# Varying a helical minibinder against a Succinivibrionaceae nuclease-domain protein

The binder covered a mostly helical surface of a PD-(D/E)XK nuclease domain-containing protein from Succinivibrionaceae, where aromatic and aliphatic side chains lay among polar and charged ones.

Target sequence: DDRTAYVPNKEIKTALSSLVKAQPWFNSMPIIERSESLFKAITDLDGNKTAEIITEIHNTPNVSLLTYNREESMVFCLISGLMWRTEREYECFRELQSGKGSADLIYAPKRNMNLPILLIEFKYGLSAKEAMEQIKEKEYFSRYRDGDYPNDVLLIGINYDPKTKDHQCLIEKLDK

Starting binder, three helices in 63 residues: SKFKEFIEIYKKQIDKMKTKKEIENLFLLAFQALMLFMQFYPEESDEELLKEFVEWVTKKLEQ

Co-folded model of the target and the binder:
Amino acid sequence: DDRTAYVPNKEIKTALSSLVKAQPWFNSMPIIERSESLFKAITDLDGNKTAEIITEIHNTPNVSLLTYNREESMVFCLISGLMWRTEREYECFRELQSGKGSADLIYAPKRNMNLPILLIEFKYGLSAKEAMEQIKEKEYFSRYRDGDYPNDVLLIGINYDPKTKDHQCLIEKLDK
Amino acid sequence: SKFKEFIEIYKKQIDKMKTKKEIENLFLLAFQALMLFMQFYPEESDEELLKEFVEWVTKKLEQ
């Protein structure tokens, strides 16, 4: 493969992740528990708790230092928060073409996992309702609606309010 | 590069830590952030630098 530099680099990242997870202290870290709590809030359809945890992550200086713009900061915060809970069981897609456009973020379970698909749209300075309305208007879930995808589909609209530095989140289960 | 700058910032912060638990917590946060940076900005990233950082912290924790 002429692009072996990218493929071998993925293997190096996987090896490093395995090394870190093998450390005896790994499972006791608060960041792991927070990742579990965030995922549970989402799968429980608890938008308020989801927004609360995302706000905690976004206010962590470590995250705010690493992004070039405010929109990427929101995406980075959510991916960061879910990383440890989802890395073995999910594929994470940014800007995936679906329906009438591209969804900001899609978490798709690996084959044969009994886990929901997470379909996420972000807004800045607007509302979670506007994010949810865009998901429905653009039908970003269209590729997951048929019977080849038995998984539940969760529609997740997230807004960041730059005045209060809080988030709002609405979560709905797609009616199939 | 910004990736190298971030690693140096994390190393300085880790050097100020007094306990293994503080080092472990900051390391995991740093590792998570650097891994995601590589996903967002692969051409500004250096996997060998990340490997060296992990090895450096691991050696520090063994002391």
């Amino acid at each position: 493969d002429d692009r072996t530099a990218y493929v071998p680099n993925k293997e190096i990242k996987t090896a490093l992740s395995s090394l870190v997870k093998a450390q005896p202290w790994f499972n006791s870290m608060p960041i792991i528990e927070r990742s579990e709590s965030l995922f549970k809030a989402i799968t429980d359809l608890d938008g308020n708790k989801t927004a609360e945890i995302i706000t905690e992550i976004h206010n962590t200086p470590n995250v705010s230092l690493l992004t070039y713009n405010r929109e990427e900061s929101m995406v980075f915060c959510l991916i960061s928060g879910l990383m440890w809970r989802t890395e073995r069981e999910y594929e994470c897609f940014r800007e995936l073409q679906s329906g009438k456009g591209s969804a900001d973020l899609i978490y798709a379970p690996k084959r044969n996992m009994n886990l929901p698909i997470l379909l996420i749209e972000f807004k800045y300075g607007l509302s979670a309702k506007e994010a949810m309305e865009q998901i429905k208007e653009k039908e970003y879930f269209s590729r997951y609606r048929d019977g080849d995808y038995p998984n539940d589909v969760l529609l997740i609209g997230i807004n960041y309010d730059p005045k209060t530095k809080d988030h709002q989140c609405l979560i709905e289960k797609l009616d199939k | 590069s910004k990736f190298k700058e971030f690693i140096e910032i994390y190393k300085k912060q880790i050097d100020k830590m007094k306990t293994k638990k503080e080092i472990e917590n900051l390391f995991l946060l740093a590792f998570q952030a650097l891994m995601l940076f590589m996903q967002f900005y692969p051409e500004e990233s250096d996997e060998e630098l990340l490997k060296e950082f992990v090895e450096w912290v691991t050696k520090k924790l063994e002391q």

All structures and outcomes here were computed rather than measured, so they are plausible predictions that remain untested. Each step was compared with the working design, the best variant up to that point.

## Step 1: E24D

E24D was expected to hurt. In the binder's second helix, E24 had rested against target W25. The shorter aspartate may have reached that ring less well, but the variant could not be placed reliably on the target and was dropped.

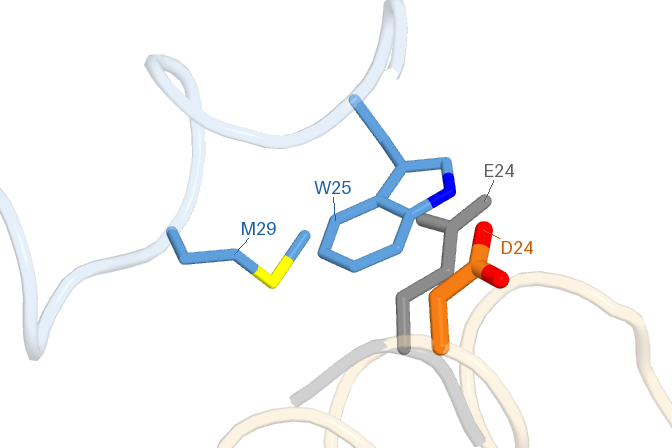
E24D near target W25 and M29, with the old side chain gray, the new one orange and target residues blue. Here and below, any dashes link polar atoms that lie close in one sampled model; only those that persist from model to model count as bonds in the text.

## Step 2: K2H, E24M and E44I

With K2H, E24M and E44I, the design was less likely to bind, by the model. Binder K2 in the first helix and E44 in a loop had both touched target Y68, while E24 met target W25. Isoleucine could not keep E44's hydrogen bond to Y68, one possible cost, though no dependable structure emerged.

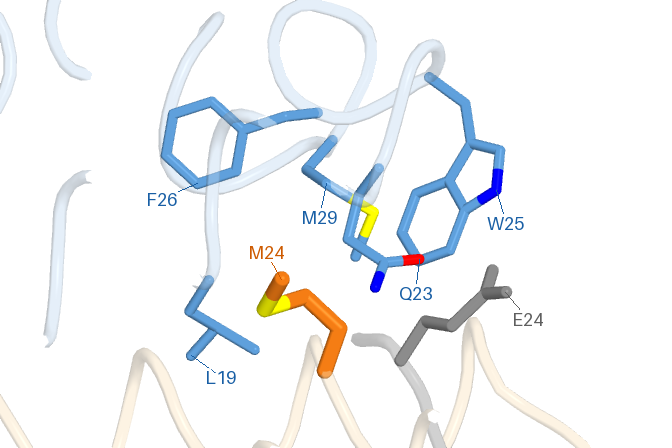
E24M with target L19, Q23, W25, F26 and M29.

## Step 3: A30R, A33K and L50Q

A30R, A33K and L50Q were expected to hurt badly. Binder A30 had no lasting contact, but A33 lay against target L66, and third-helix L50 against target L16. Putting charged or polar groups beside those leucines may have been costly, but the variant's placement was uncertain.

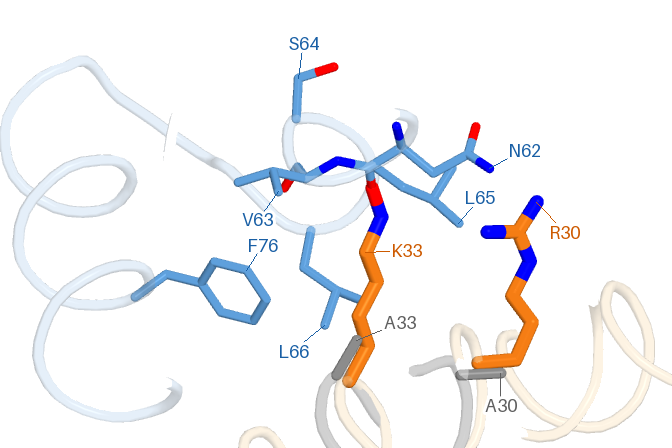
A33K and A30R with target N62, V63, S64, L65, L66 and F76.

## Step 4: A30Q and F40A

The model made binding far less likely with A30Q and F40A. At the end of the second helix, F40 had nestled among target V75, F76, I79 and R94. Alanine probably left that space unfilled, although there was no trustworthy pose and A30Q may have contributed.

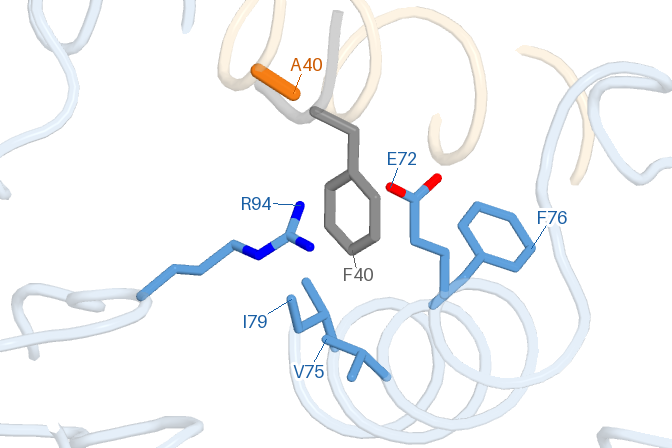
F40A with target E72, V75, F76, I79 and R94.

## Step 5: Q39V

Q39V lowered the predicted chance of binding. Second-helix Q39 had only grazed target I79, and the valine variant had no clear placement, so contacts did not explain the loss.

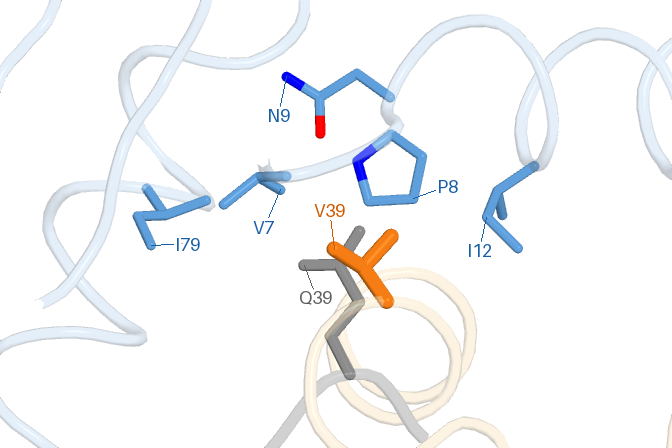
Q39V with target V7, P8, N9, I12 and I79.

## Step 6: Q32L, M35E and E47Q

Together, Q32L, M35E and E47Q were expected to do considerable harm. Binder Q32 had hydrogen-bonded to target S80 and W84, which a leucine side chain cannot do. Binder M35 had touched target K13 and M83, and E47 target N9, I12 and K13. The new contacts were uncertain, and no single mutation could be blamed.

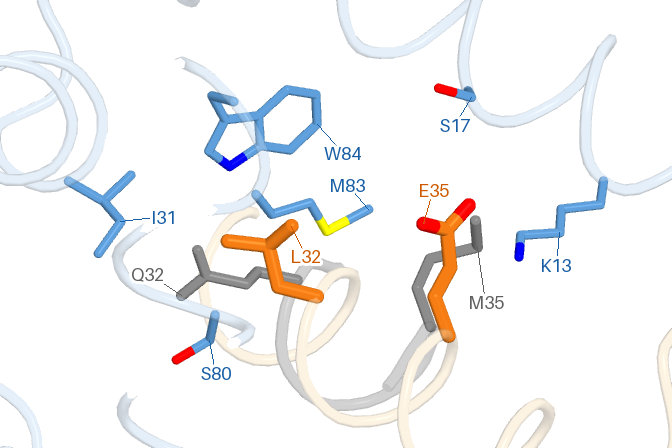
Q32L and M35E with target K13, S17, I31, S80, M83 and W84.

## Step 7: F31Q, Y41F and K51M

F31Q, Y41F and K51M left the design much less likely to bind, by the model. Second-helix F31 had sat among target L16, S17, V20 and W84, loop residue Y41 had hydrogen-bonded to target E72 and the Y68 backbone, and binder K51 had touched target L16. Losing F31's ring or Y41's hydroxyl could have mattered, but no reliable complex was available to inspect.

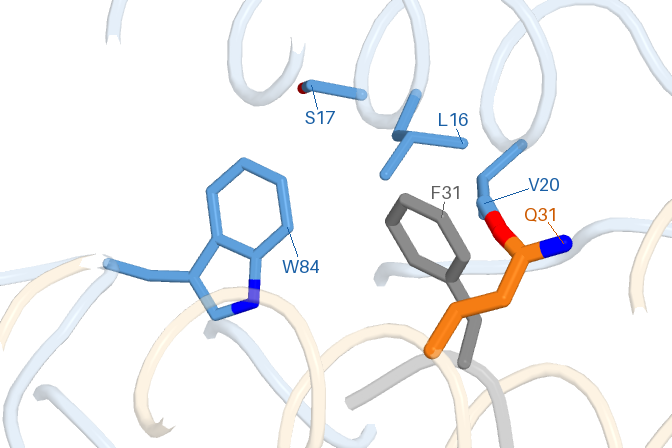
F31Q with target L16, S17, V20 and W84.

## Step 8: F31L and L34V

F31L with L34V was expected to hurt. Leucine kept binder position 31 nonpolar but perhaps covered target V20 and W84 less fully, while binder L34 had only brushed target L66. Where the variant sat was unresolved.

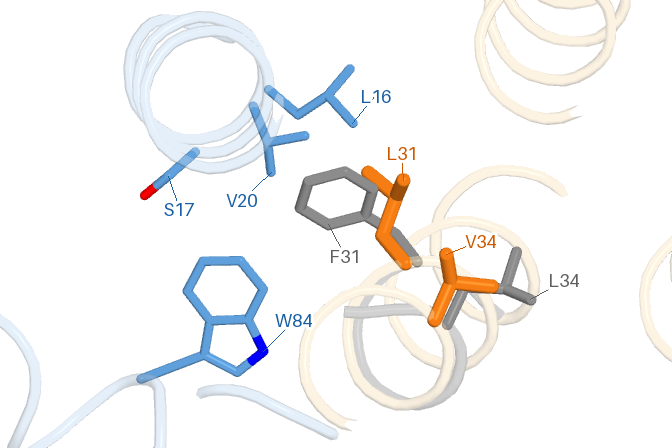
F31L and L34V with target L16, S17, V20 and W84.

## Step 9: E24D and F31Y

Pairing E24D with F31Y made binding less likely in the model. Tyrosine added a hydroxyl to the ring that had faced target S17, though its new position was uncertain. Since E24D had been unfavorable alone, this said little about tyrosine. The starting binder remained the working design.

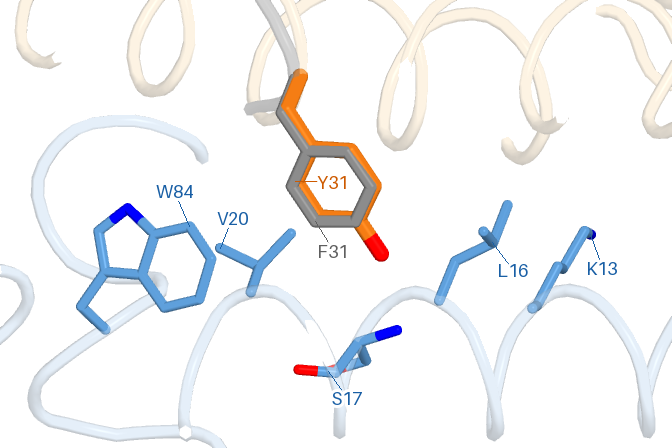
F31Y with target K13, L16, S17, V20 and W84.

## Step 10: L36V

L36V was expected to help greatly. Second-helix L36 had pressed against target F76, I79, S80 and M83, and valine kept all but M83. Binder F37 now reached target F76, K21 met target M29, and Q32 hydrogen-bonded to the target S80 backbone, while A33 left target L66. The smaller side chain may have let the helix settle more snugly. L36V was carried forward.

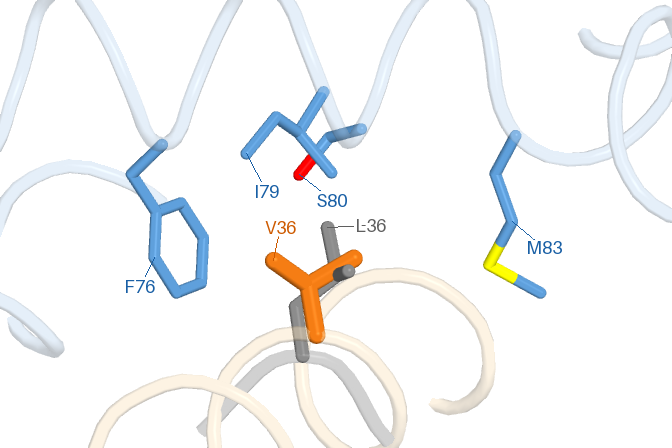
L36V with target F76, I79, S80 and M83.

## Step 11: F31Y, A33M and T58L

By the model, F31Y, A33M and T58L made binding more likely. Binder Y31 gave up target L16 but hydrogen-bonded to S17. Binder M33 kept alanine's contact with target F76 and extended to T60. In the third helix, where T58 had no stable partner, L58 met target L19 and Q23. Wider nonpolar coverage was a plausible reason, and all three mutations entered the working design.

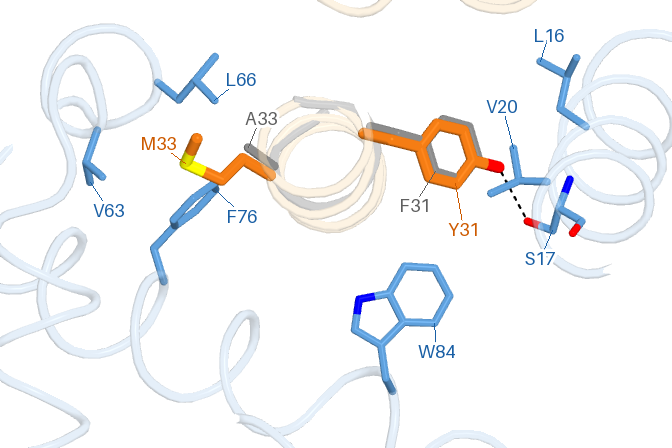
F31Y and A33M with target L16, S17, V20, V63, L66, F76 and W84.

## Step 12: E24Q

E24Q was expected to make little difference. Glutamine lay against target W25 and M29 just as glutamate had. Given the earlier loss with aspartate, length seemed to matter more than charge here. The working design kept E24.

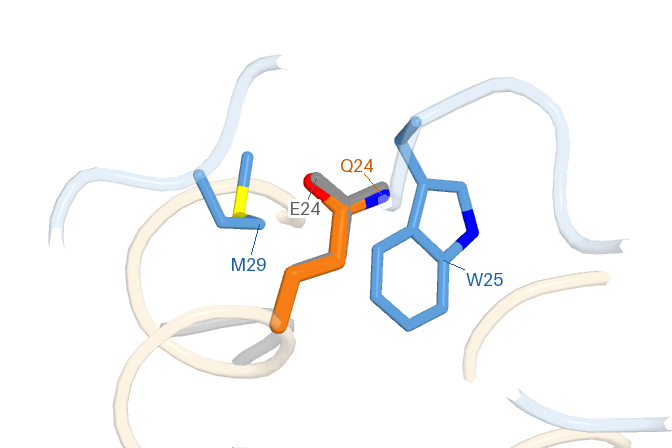
E24Q with target W25 and M29.

## Step 13: Y31F

The reversion Y31F left predicted binding about the same. Phenylalanine lost the hydrogen bonds to target S17 but regained L16, perhaps an even trade. This suggested that the gain in step 11 came from A33M, T58L or both. The reversion was not adopted at this step.

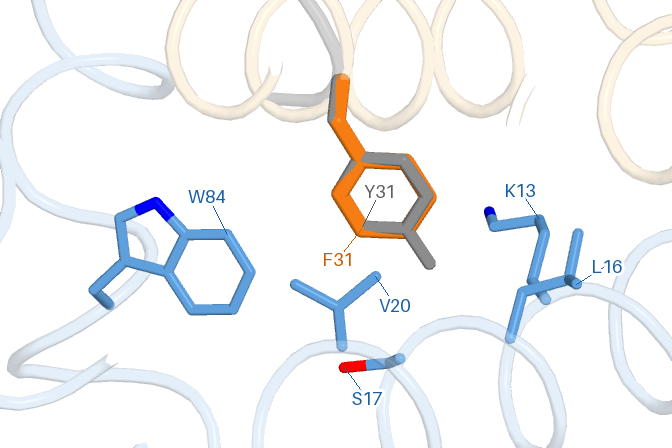
Y31F with target K13, L16, S17, V20 and W84.

## Step 14: N25F, Y31L and F37L

N25F, Y31L and F37L, all in the second helix, were expected to hurt severely. Position 25 shifted from target M29 and P30 to I31, and binder L31 lacked the hydrogen bonds to target S17. Binder L37 lost phenylalanine's hold on target L66 and F76, and binder K2 lost its hydrogen bonds to the target backbone. Leucine may have been too small at 31 or 37, but the effects were not separable.

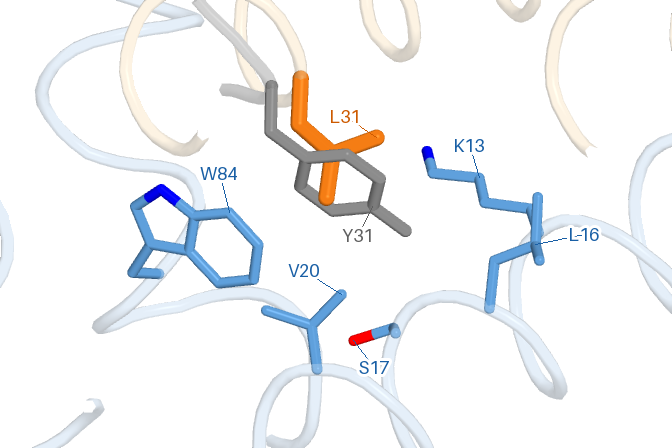
Y31L with target K13, L16, S17, V20 and W84.

## Step 15: L28F and Y41F

With L28F and Y41F, modelled binding became far less likely. Second-helix L28 had fitted among target F26, M29, I31, I32 and W84, where a ring might have been too bulky. Y41F removed the hydroxyl that bonded to target E72. Either could have been responsible, and no convincing pose was found.

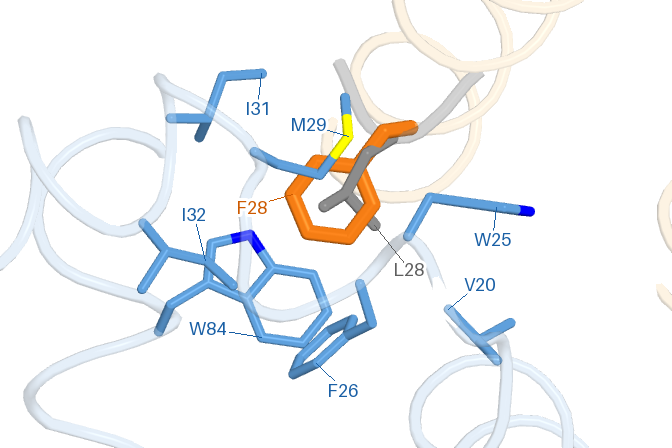
L28F with target V20, W25, F26, M29, I31, I32 and W84.

## Step 16: Y31F and Q39D

Y31F with Q39D was expected to help. Binder F31 again traded hydrogen bonds to target S17 for contact with L16. Whereas Q39 had hardly reached target I79, D39 formed a salt bridge with target K13. Because Y31F alone had been neutral, that charge pairing was the likely source of the gain. Both mutations were kept.

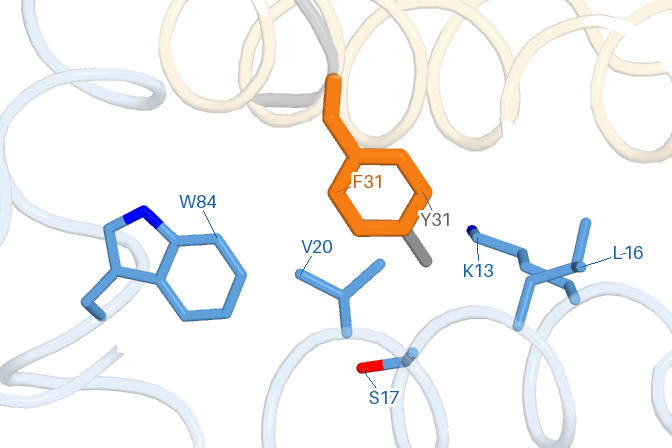
Y31F beside target K13, L16, S17, V20 and W84.

## Step 17: V36H, E44L and E47F

V36H, E44L and E47F sharply reduced the predicted likelihood of binding. Binder H36, larger and more polar than valine, lost target F76. Binder L44 still touched target Y68 but without a hydrogen bond, and position 47 exchanged target N9 for L16. A poorer fit at 36 or the lost bond may have outweighed contacts gained elsewhere.

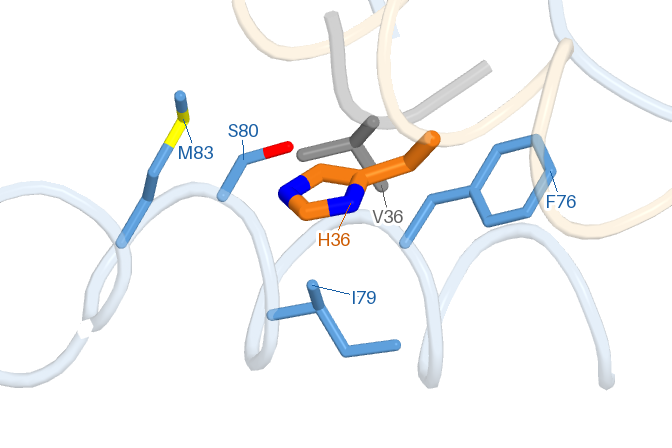
V36H with target F76, I79, S80 and M83.

## Step 18: F6L, M33N and K51L

F6L, M33N and K51L together were expected neither to help nor to hurt. Binder L6 kept target L65 and L66 but lost N62. Binder N33 kept target F76 while swapping T60 and V63 for L66, and L51 touched target L16 as lysine had. The retained packing apparently sufficed, and the working design stayed unchanged.

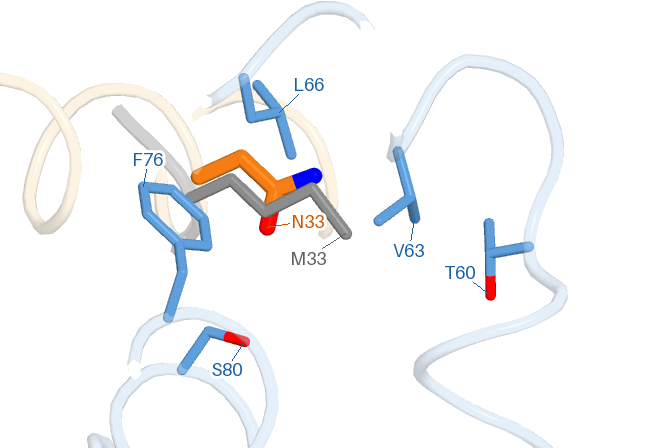
M33N with target T60, V63, L66, F76 and S80.

## Step 19: F6H, L28P and Q32Y

F6H, L28P and Q32Y made the design far less likely to bind, by the model. Binder H6 gained hydrogen bonds to the backbone of target N62 and L65. However, P28 lost target M29 and I32, and Y32 lost the hydrogen bonds to target S80 and W84. Proline may also have strained the second helix. The set was discarded.

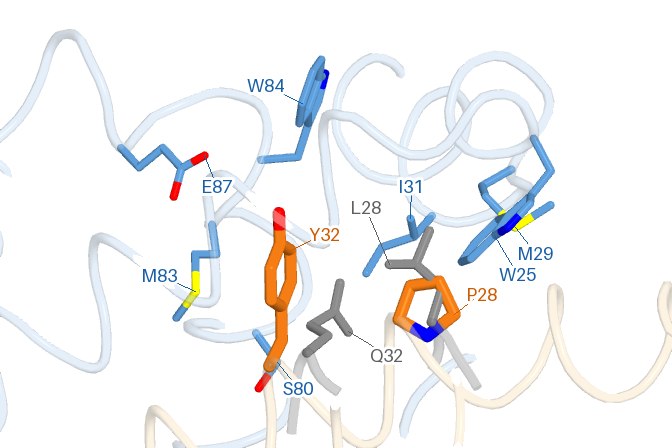
Q32Y and L28P with target W25, M29, I31, S80, M83, W84 and E87.

## The final design

The best design carried A33M, L36V, Q39D and T58L, and was predicted to be far more likely to bind than the start.

Final sequence: SKFKEFIEIYKKQIDKMKTKKEIENLFLLAFQMLMVFMDFYPEESDEELLKEFVEWVLKKLEQ

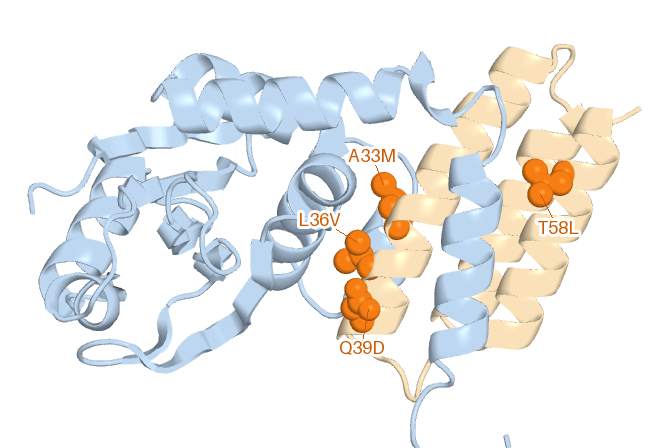
The final complex, with the target pale blue, the binder pale orange and side chains that differ from the start as orange spheres.

## What this target wants from a binder

The predictions favored an interface carried by the binder's second helix. The clearest preferences were a compact valine at 36, against target F76, I79 and S80, and an aspartate at 39, opposite target K13. Position 31 accepted phenylalanine or tyrosine beside target V20 and W84, and position 24 accepted glutamate or glutamine against target W25. Methionine at 33 and leucine at 58 appeared to help as a pair, although 33 also tolerated asparagine in one combination.

More tentatively, since these binder positions changed only in groups, the predictions favored keeping L28 and F40 for nonpolar packing, F37 against target F76, and Q32, Y41 and E44 for hydrogen bonds.

They disfavored aspartate at 24 and valine at 39, along with combinations that removed the rings at 31, 37 or 40, stripped those hydrogen-bonding groups, or put phenylalanine or proline at 28.